Mutating a nanobody against metallo-beta-lactamase domain-containing protein 1

Target, metallo-beta-lactamase domain-containing protein 1: MSLPRPPPPPPSRPVHTAPLGLSRIPGAPYAVEVLQEGYSRALPDGSTQADGSVTLLRGPRLTLVDTGGALGAGAAAGAAGSPGGAPGDISHVVCTHGHSDHAGNLNLFPGATLLVGFDLSQGEGLYLPHGLGSGAPYPIDPGHVEVLPTPGHTAAHTSVLVRGTALGTVLVAGDLFEREGDEGAWQALSEDPARQERSRRQALALADVVIPGHGPPFRVLRVGGAPSGAGSSQGQPVGGGDTSHP

Starting nanobody: QVQLQESGGGLVQAGGSLRLSCAASGRTDSIEAMGWFRQAPGKEREFVAAIFFIIRGTKYVDSVKGRFTISRDNSKNTVYLEMNSLKPEDTAVYYCGAIERFRGPANRPEAYDYWGQGTQVTVSS

Structure prediction before any mutation:
Amino acid sequence: MSLPRPPPPPPSRPVHTAPLGLSRIPGAPYAVEVLQEGYSRALPDGSTQADGSVTLLRGPRLTLVDTGGALGAGAAAGAAGSPGGAPGDISHVVCTHGHSDHAGNLNLFPGATLLVGFDLSQGEGLYLPHGLGSGAPYPIDPGHVEVLPTPGHTAAHTSVLVRGTALGTVLVAGDLFEREGDEGAWQALSEDPARQERSRRQALALADVVIPGHGPPFRVLRVGGAPSGAGSSQGQPVGGGDTSHP
Amino acid sequence: QVQLQESGGGLVQAGGSLRLSCAASGRTDSIEAMGWFRQAPGKEREFVAAIFFIIRGTKYVDSVKGRFTISRDNSKNTVYLEMNSLKPEDTAVYYCGAIERFRGPANRPEAYDYWGQGTQVTVSS
């Protein structure tokens, strides 16, 4: 009688990414459409110009993830007039966190179920119990769309997971990721960098595509991807769960 | 210094259901994920499902999607695998694994630092 052998140590391999190059990801029952690509740019006077990504989940429970800043309402306003003809067709609005460049147009959706960080509410100021604070995901559409706690950037930060798209599992991340390749930048914006790093590592292990808060979508490359000869990795260094990528 | 104890295996007819449990004990505060693998006679250990402890996401092998559900009791270090619509092809020894620090894909056995002893699931036709 012998004890099971432990598995060998895994090879030391960084998680590689690549730009997606698409703003729309087909799928059934849900497609994912980036209505506004977020950005962030430093200005010469030391200020920053930024706005958050705005993403529509097109399917049976039409869902908007983040709403942009108040002065840039175009993408959120377009979603308010979404297919189906009625302003109330959006069933859920999720703001990944309460920062002004993500929650700036929440007022356009008074009839939707609203989730702002860990606050769940419906019209007429009705606030509902949920399990996000204790670590339970909130199912928008069970098996297809759910809100996950992804703490660190803020304590009550969330991301939205969409399963079964043509590109696999999509995470609409919010500021869990500022952008692809955000190494050296995301930590200074984080309320809890150690916590966020753990959230980022787990997100990269889970998702096939990430839609970051301030940049275009990117793919997460899995084992078997062809390495290139670049620097510390054979592909694009990952900005997520390992900020010390060479 | 983490011990994993599986339970809930057994014999069930095709179409039936079982619920497996995996209780983690010892120094469990650093666990980042737990998962289930299975091994049929003469085959390699195959990924079944994983649950991530901070972000609470789940991952499944395609052959069990819609039939199996992995979950975690928030107040306990216990992970469950609810298996419905069981098929003879699901017959295997089911192993629970735990990851202390993620360093690779959760569907690879090499990512797991600790393993249980396994529990037999037999699905008869």
């Amino acid at each position: 009688m012998s004890l099971p052998r432990p598995p060998p140590p895994p090879p030391s391999r960084p998680v590689h990414t690549a730009p997606l190059g698409l703003s729309r990801i087909p799928g059934a029952p849900y497609a994912v459409e980036v209505l506004q690509e977020g950005y962030s740019r430093a200005l010469p006077d030391g200020s920053t110009q930024a706005d958050g990504s705005v993403t529509l989940l097109r399917g049976p429970r039409l869902t908007l993830v983040d709403t942009g800043g108040a002065l840039g309402a175009g993408a959120a306003a377009g979603a308010a007039g979404s297919p189906g003809g009625a302003p109330g067709d959006i069933s859920h609005v999720v703001c990944t966190h309460g920062h002004s460049d993500h929650a700036g147009n929440l007022n356009l959706f008074p009839g939707a179920t609203l989730l702002v960080g860990f606050d769940l509410s419906q019209g007429e100021g009705l606030y509902l119990p949920h399990g996000l604070g204790s670590g339970a995901p909130y199912p928008i559409d069970p098996g297809h769309v759910e809100v996950l706690p992804t703490p660190g950037h803020t304590a009550a930060h969330t991301s939205v997971l969409v399963r079964g798209t043509a590109l696999g599992t999509v995470l609409v991340a919010g500021d869990l990721f500022e952008r692809e390749g955000d190494e050296g930048a995301w930590q200074a914006l984080s309320e809890d960098p150690a916590r966020q790093e753990r959230s980022r590592r787990q997100a990269l292990a889970l998702a096939d595509v990430v839609i970051p808060g301030h940049g275009p979508p990117f793919r997460v490359l899995r084992v078997g991807g062809a390495p290139s000869g670049a620097g510390s990795s054979q592909g694009q260094p990952v900005g997520g769960g390992d900020t010390s990528h060479p | 210094q983490v011990q994993l104890q599986e339970s809930g295996g057994g014999l069930v007819q095709a179409g039936g259901s079982l619920r497996l449990s995996c209780a983690a004990s010892g120094r469990t505060d650093s666990i980042e994920a737990m998962g289930w693998f299975r091994q049929a006679p003469g085959k390699e250990r195959e990924f079944v499902a994983a649950i991530f402890f901070i972000i609470r996401g789940t991952k499944y092998v395609d052959s069990v999607k819609g039939r199996f559900t992995i979950s975690r009791d928030n107040s306990k270090n216990t992970v469950y695998l609810e298996m419905n619509s069981l098929k003879p092809e699901d017959t295997a020894v089911y192993y629970c694994g735990a990851i202390e620090r993620f360093r690779g894909p959760a569907n690879r056995p090499e990512a797991y630092d600790y393993w249980g002893q396994g529990t037999q699931v037999t699905v008869s036709s």

Residues are numbered sequentially along each chain, without an antibody numbering scheme. All structures and binding outcomes here were computed, and none was measured.

The site centred on a target helix running through R198, R201, Q202, A205 and L206. In the starting nanobody, the first lead, E32 of CDR1 formed salt bridges with target R198 and R201. F52, I54 and I55 of CDR2 and F102 of CDR3 packed along the helix.

Design 1. The R101L+R103T+P105I variant was predicted to perform far worse than the current lead. These CDR3 residues had lain near the like-charged target R201, grazed P10 and R13, and packed against V223, respectively. The variant had no reliable bound arrangement, and no single mutation could be blamed.

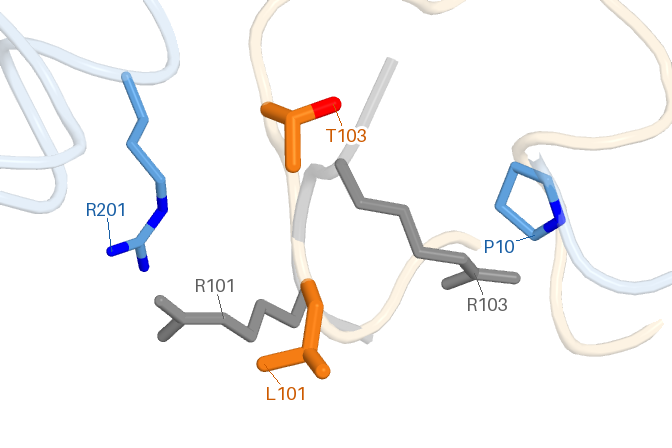
R101L and R103T, overlaid on the lead's pose near target P10 and R201, with old side chains gray, new ones orange and target residues blue. The close-ups each come from a single predicted structure, whose polar contacts are dashed; the text follows the consensus of the predictions, so the two can differ.

Design 2. When R56K+K59L was introduced, predicted binding held steady. In CDR2, K56 kept arginine's packing against target G135, P137 and P149 but lost its hydrogen bond to the G135 backbone. L59 traded a like-charge encounter with target R222 for packing on L206. Gains and losses may have cancelled, and the lead stayed.

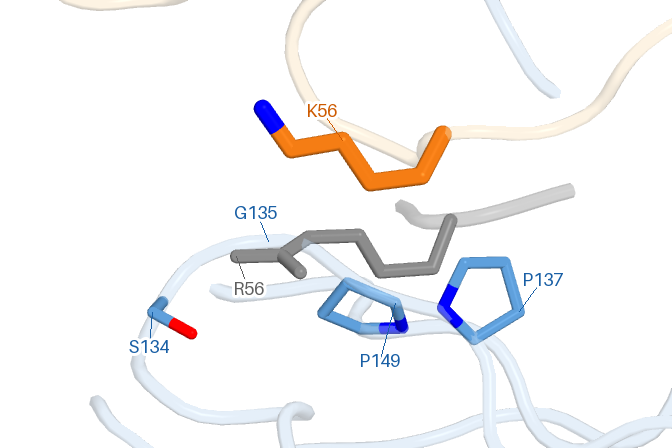
R56K beside target S134, G135, P137 and P149.

Design 3. Modelling R56I suggested much poorer binding. No convincing complex emerged to replace arginine's contacts with target G135, P137 and P149. Isoleucine branches close to the backbone and may have fitted this part of the loop badly.

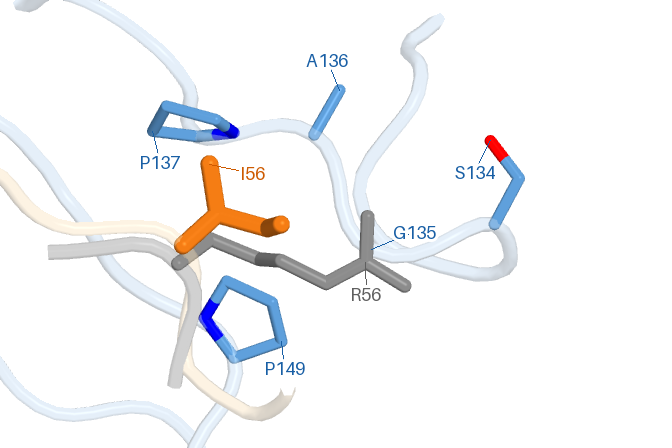
R56I beside target S134, G135, A136, P137 and P149.

Design 4. Versus the current lead, R103T was predicted to be an equally good binder, and it was not kept. Both side chains only brushed the target near R13. The loss in design 1 therefore probably came from the other two mutations or from the combination.

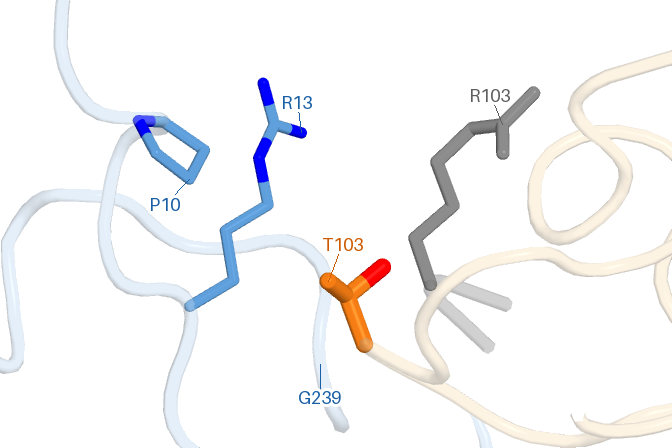
R103T near target P10, R13 and G239.

Design 5. I54L improved predicted binding and became the current lead. Leucine kept the packing on target P151 and R198 and the backbone hydrogen bond to Q202, while trading packing on Q202 for R195 and S199. Branching one carbon farther out may have suited this surface better. As the nanobody shifted, its K59 bonded to the target L206 backbone and its I55 left that residue.

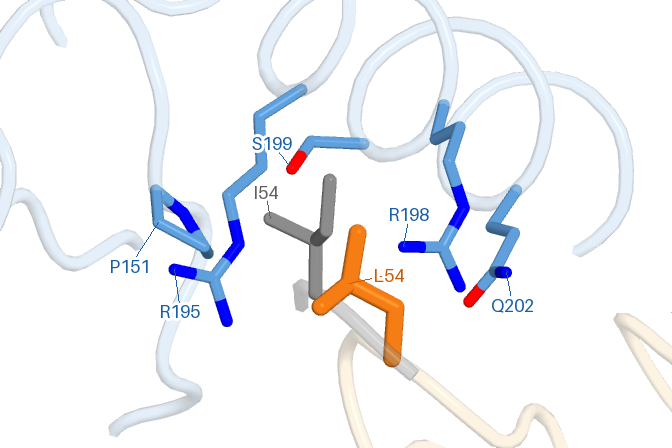
I54L among target P151, R195, R198, S199 and Q202.

Design 6. In the model, F53Y performed on par with the current lead and was set aside. Either ring made only glancing contact with target Q202, so the added hydroxyl apparently had little to offer.

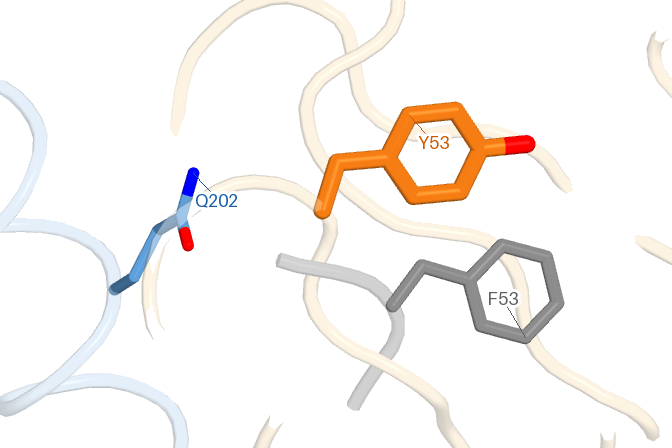
F53Y near target Q202.

Design 7. With F53G, predicted binding declined sharply, and no dependable pose was found. The faint contact between F53 and target Q202 could not explain this. The ring may have supported the shape of CDR2, a role tyrosine could fill but flexible glycine could not.

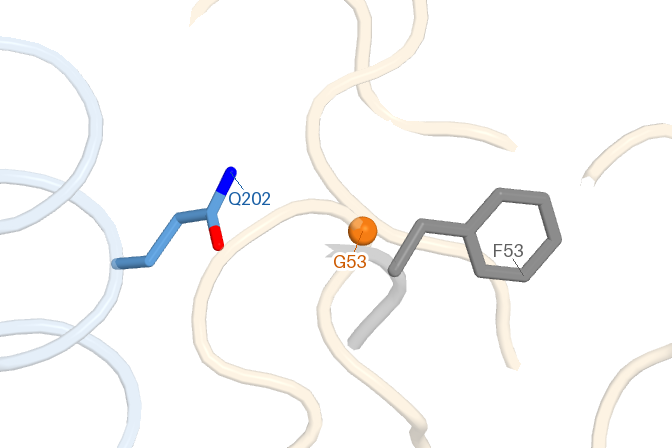
F53G near target Q202.

Design 8. The calculation for E32N+I55H suggested far poorer binding, with no credible complex. E32 had formed a salt bridge with target R198 and hydrogen bonds with Q202, while I55 had packed against T150, S199, Q202 and A203. Losing the charge, putting a polar ring in that close-packed spot, or both could have been responsible.

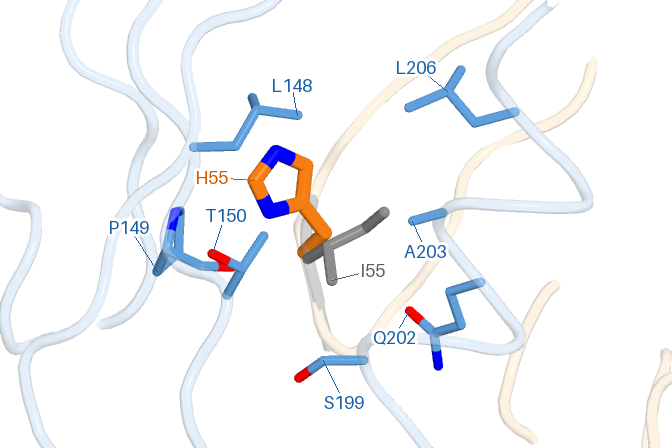
I55H, overlaid on the lead's pose among target L148, P149, T150, S199, Q202, A203 and L206.

Design 9. G104P was predicted to be a weaker binder than the current lead. Proline packed on target V15, which glycine had hardly reached, but the nanobody moved and its K59 switched from the target L206 backbone to that of A205. Restricting the CDR3 backbone may have cost more than the new contact repaid.

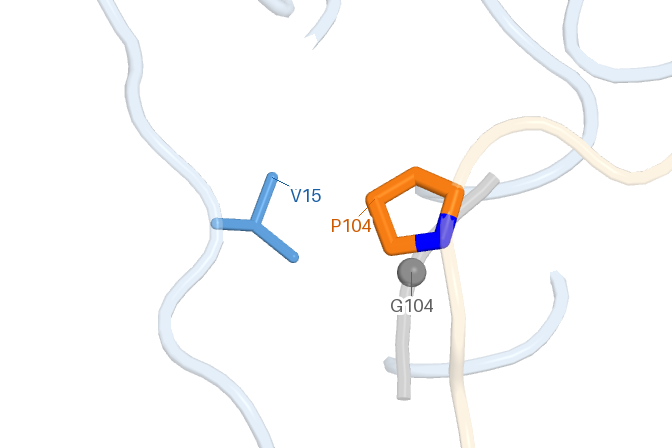
G104P beside target V15.

Design 10. R27E+L54D greatly reduced predicted binding. Position 27 in CDR1 had no lasting target contact before or after. D54 gained a salt bridge with target R198 but lost leucine's packing on P151, R195 and S199. That loss was the likelier cause, although the two mutations were not separated.

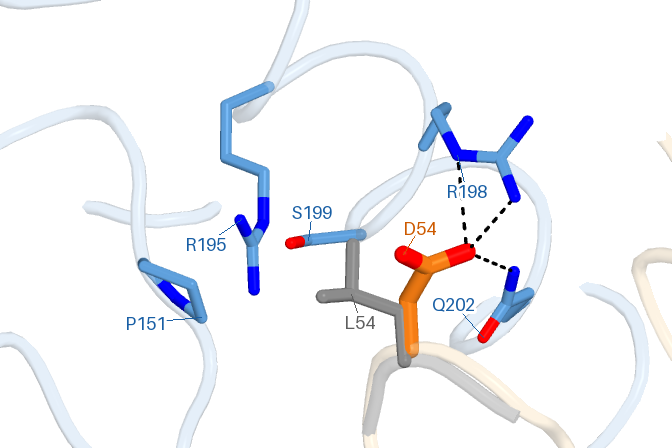
L54D among target P151, R195, R198, S199 and Q202.

Design 11. The N107D variant was predicted to outperform the current lead, and replaced it. Asparagine in CDR3 had scarcely met target R222, whereas aspartate formed a salt bridge with it. Since the two side chains are nearly the same shape, the charge probably supplied the gain.

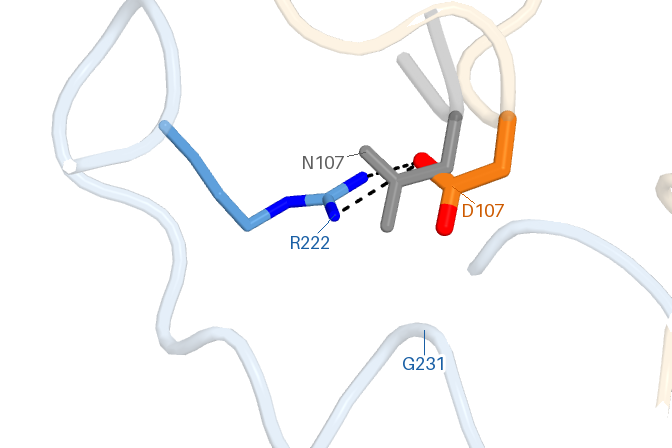
N107D near target R222 and G231.

Design 12. When P105R+R108E was introduced, predicted binding improved, and both were carried forward. Like proline, R105 packed on target R222, now despite a like charge, and it added a salt bridge with D208 and a hydrogen bond to the A207 backbone. E108 replaced a marginal contact with a salt bridge to target R222 and a hydrogen bond to the V223 backbone. Charge matching plausibly helped, but neither mutation was tested alone.

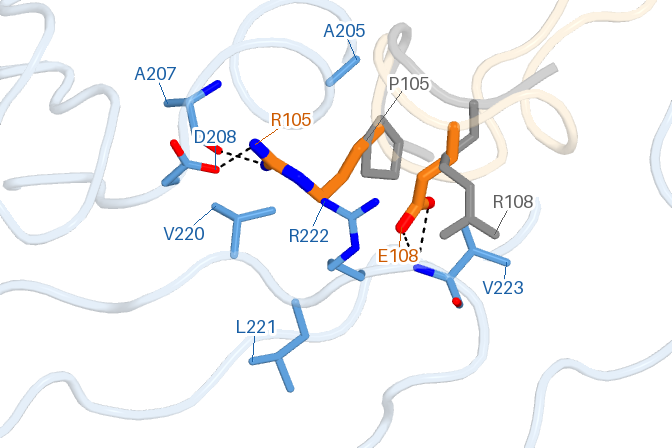
P105R and R108E beside target A205, A207, D208, V220, L221, R222 and V223.

Design 13. Modelling L54R suggested much poorer binding and gave no trustworthy pose. Leucine had packed against target R195 and R198, where another arginine would probably be repelled. Together with design 10, this suggested that neither charge could replace nonpolar packing here.

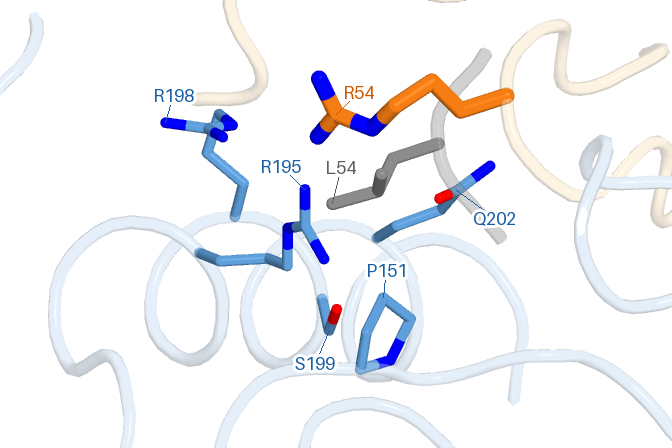
L54R among target P151, R195, R198, S199 and Q202.

Design 14. R56G+G57A+R101E was predicted to be the stronger binder and became the current lead. G56 gave up most packing on target G135 and P137, so a long side chain was evidently dispensable in this combination. A57 added packing on target L148, and E101 settled against R201, whose charge suits glutamate, though no salt bridge appeared. The nanobody shifted, losing some hydrogen bonds while its E108 gained a salt bridge with target R13. Credit could not be divided among the three.

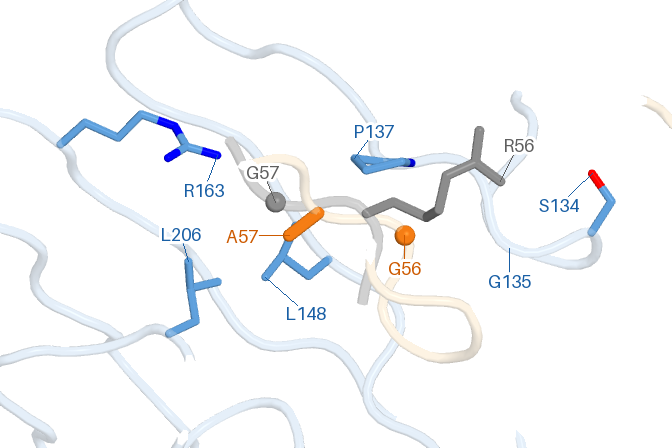
R56G and G57A near target S134, G135, P137, L148, R163 and L206.

Design 15. E32Q+L54H+E101Q reduced predicted binding and was not kept. Q32 lost the salt bridges with target R198 and R201, and Q101 lost contact with R201. H54 retained much of leucine's packing and added hydrogen bonds to target S199 and the R195 backbone. Removing two negative charges beside the arginine-rich helix was a plausible cause, though histidine may have contributed.

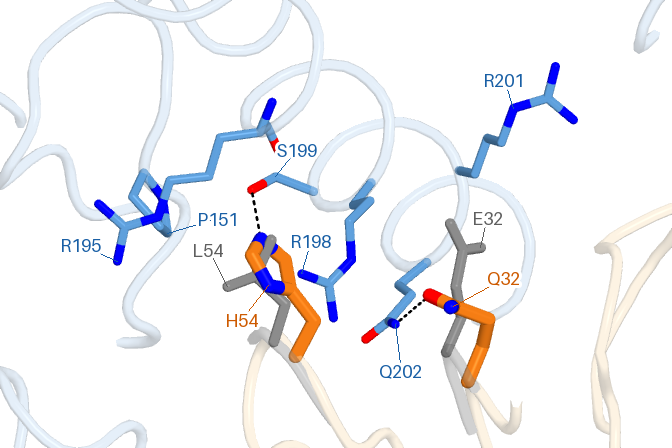
L54H and E32Q among target P151, R195, R198, S199, R201 and Q202.

Design 14 was the best overall, with far better predicted binding than the start and a confidently modelled interface. It carried I54L+R56G+G57A+R101E+P105R+N107D+R108E.

Final nanobody: QVQLQESGGGLVQAGGSLRLSCAASGRTDSIEAMGWFRQAPGKEREFVAAIFFLIGATKYVDSVKGRFTISRDNSKNTVYLEMNSLKPEDTAVYYCGAIEEFRGRADEPEAYDYWGQGTQVTVSS

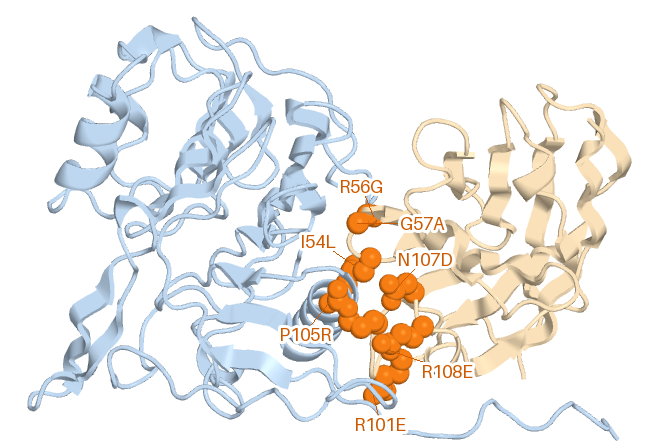
The final complex, with the target pale blue, the nanobody pale orange and side chains that differ from the start as orange spheres.

The predictions favored a nonpolar centre flanked by acidic residues. Nanobody F52, L54, I55 and F102 covered the target helix, with the backbones of 54 and 55 bonding to Q202. Acidic side chains faced the target's arginines: E32 at R198 and R201, E101 at R201, D107 and E108 at R222, and E108 and E110 at R13. Nanobody R105 answered target D208 and nearby backbone groups. An aromatic ring at 53 was preferred to glycine, and small residues at 56 and 57 served well in combination.

The predictions argued against charge at 54, isoleucine at 56, glycine at 53 and proline at 104. Less certainly, because these mutations came in groups, they also disfavored histidine at 55 and removing the negative charge at 32 or 101.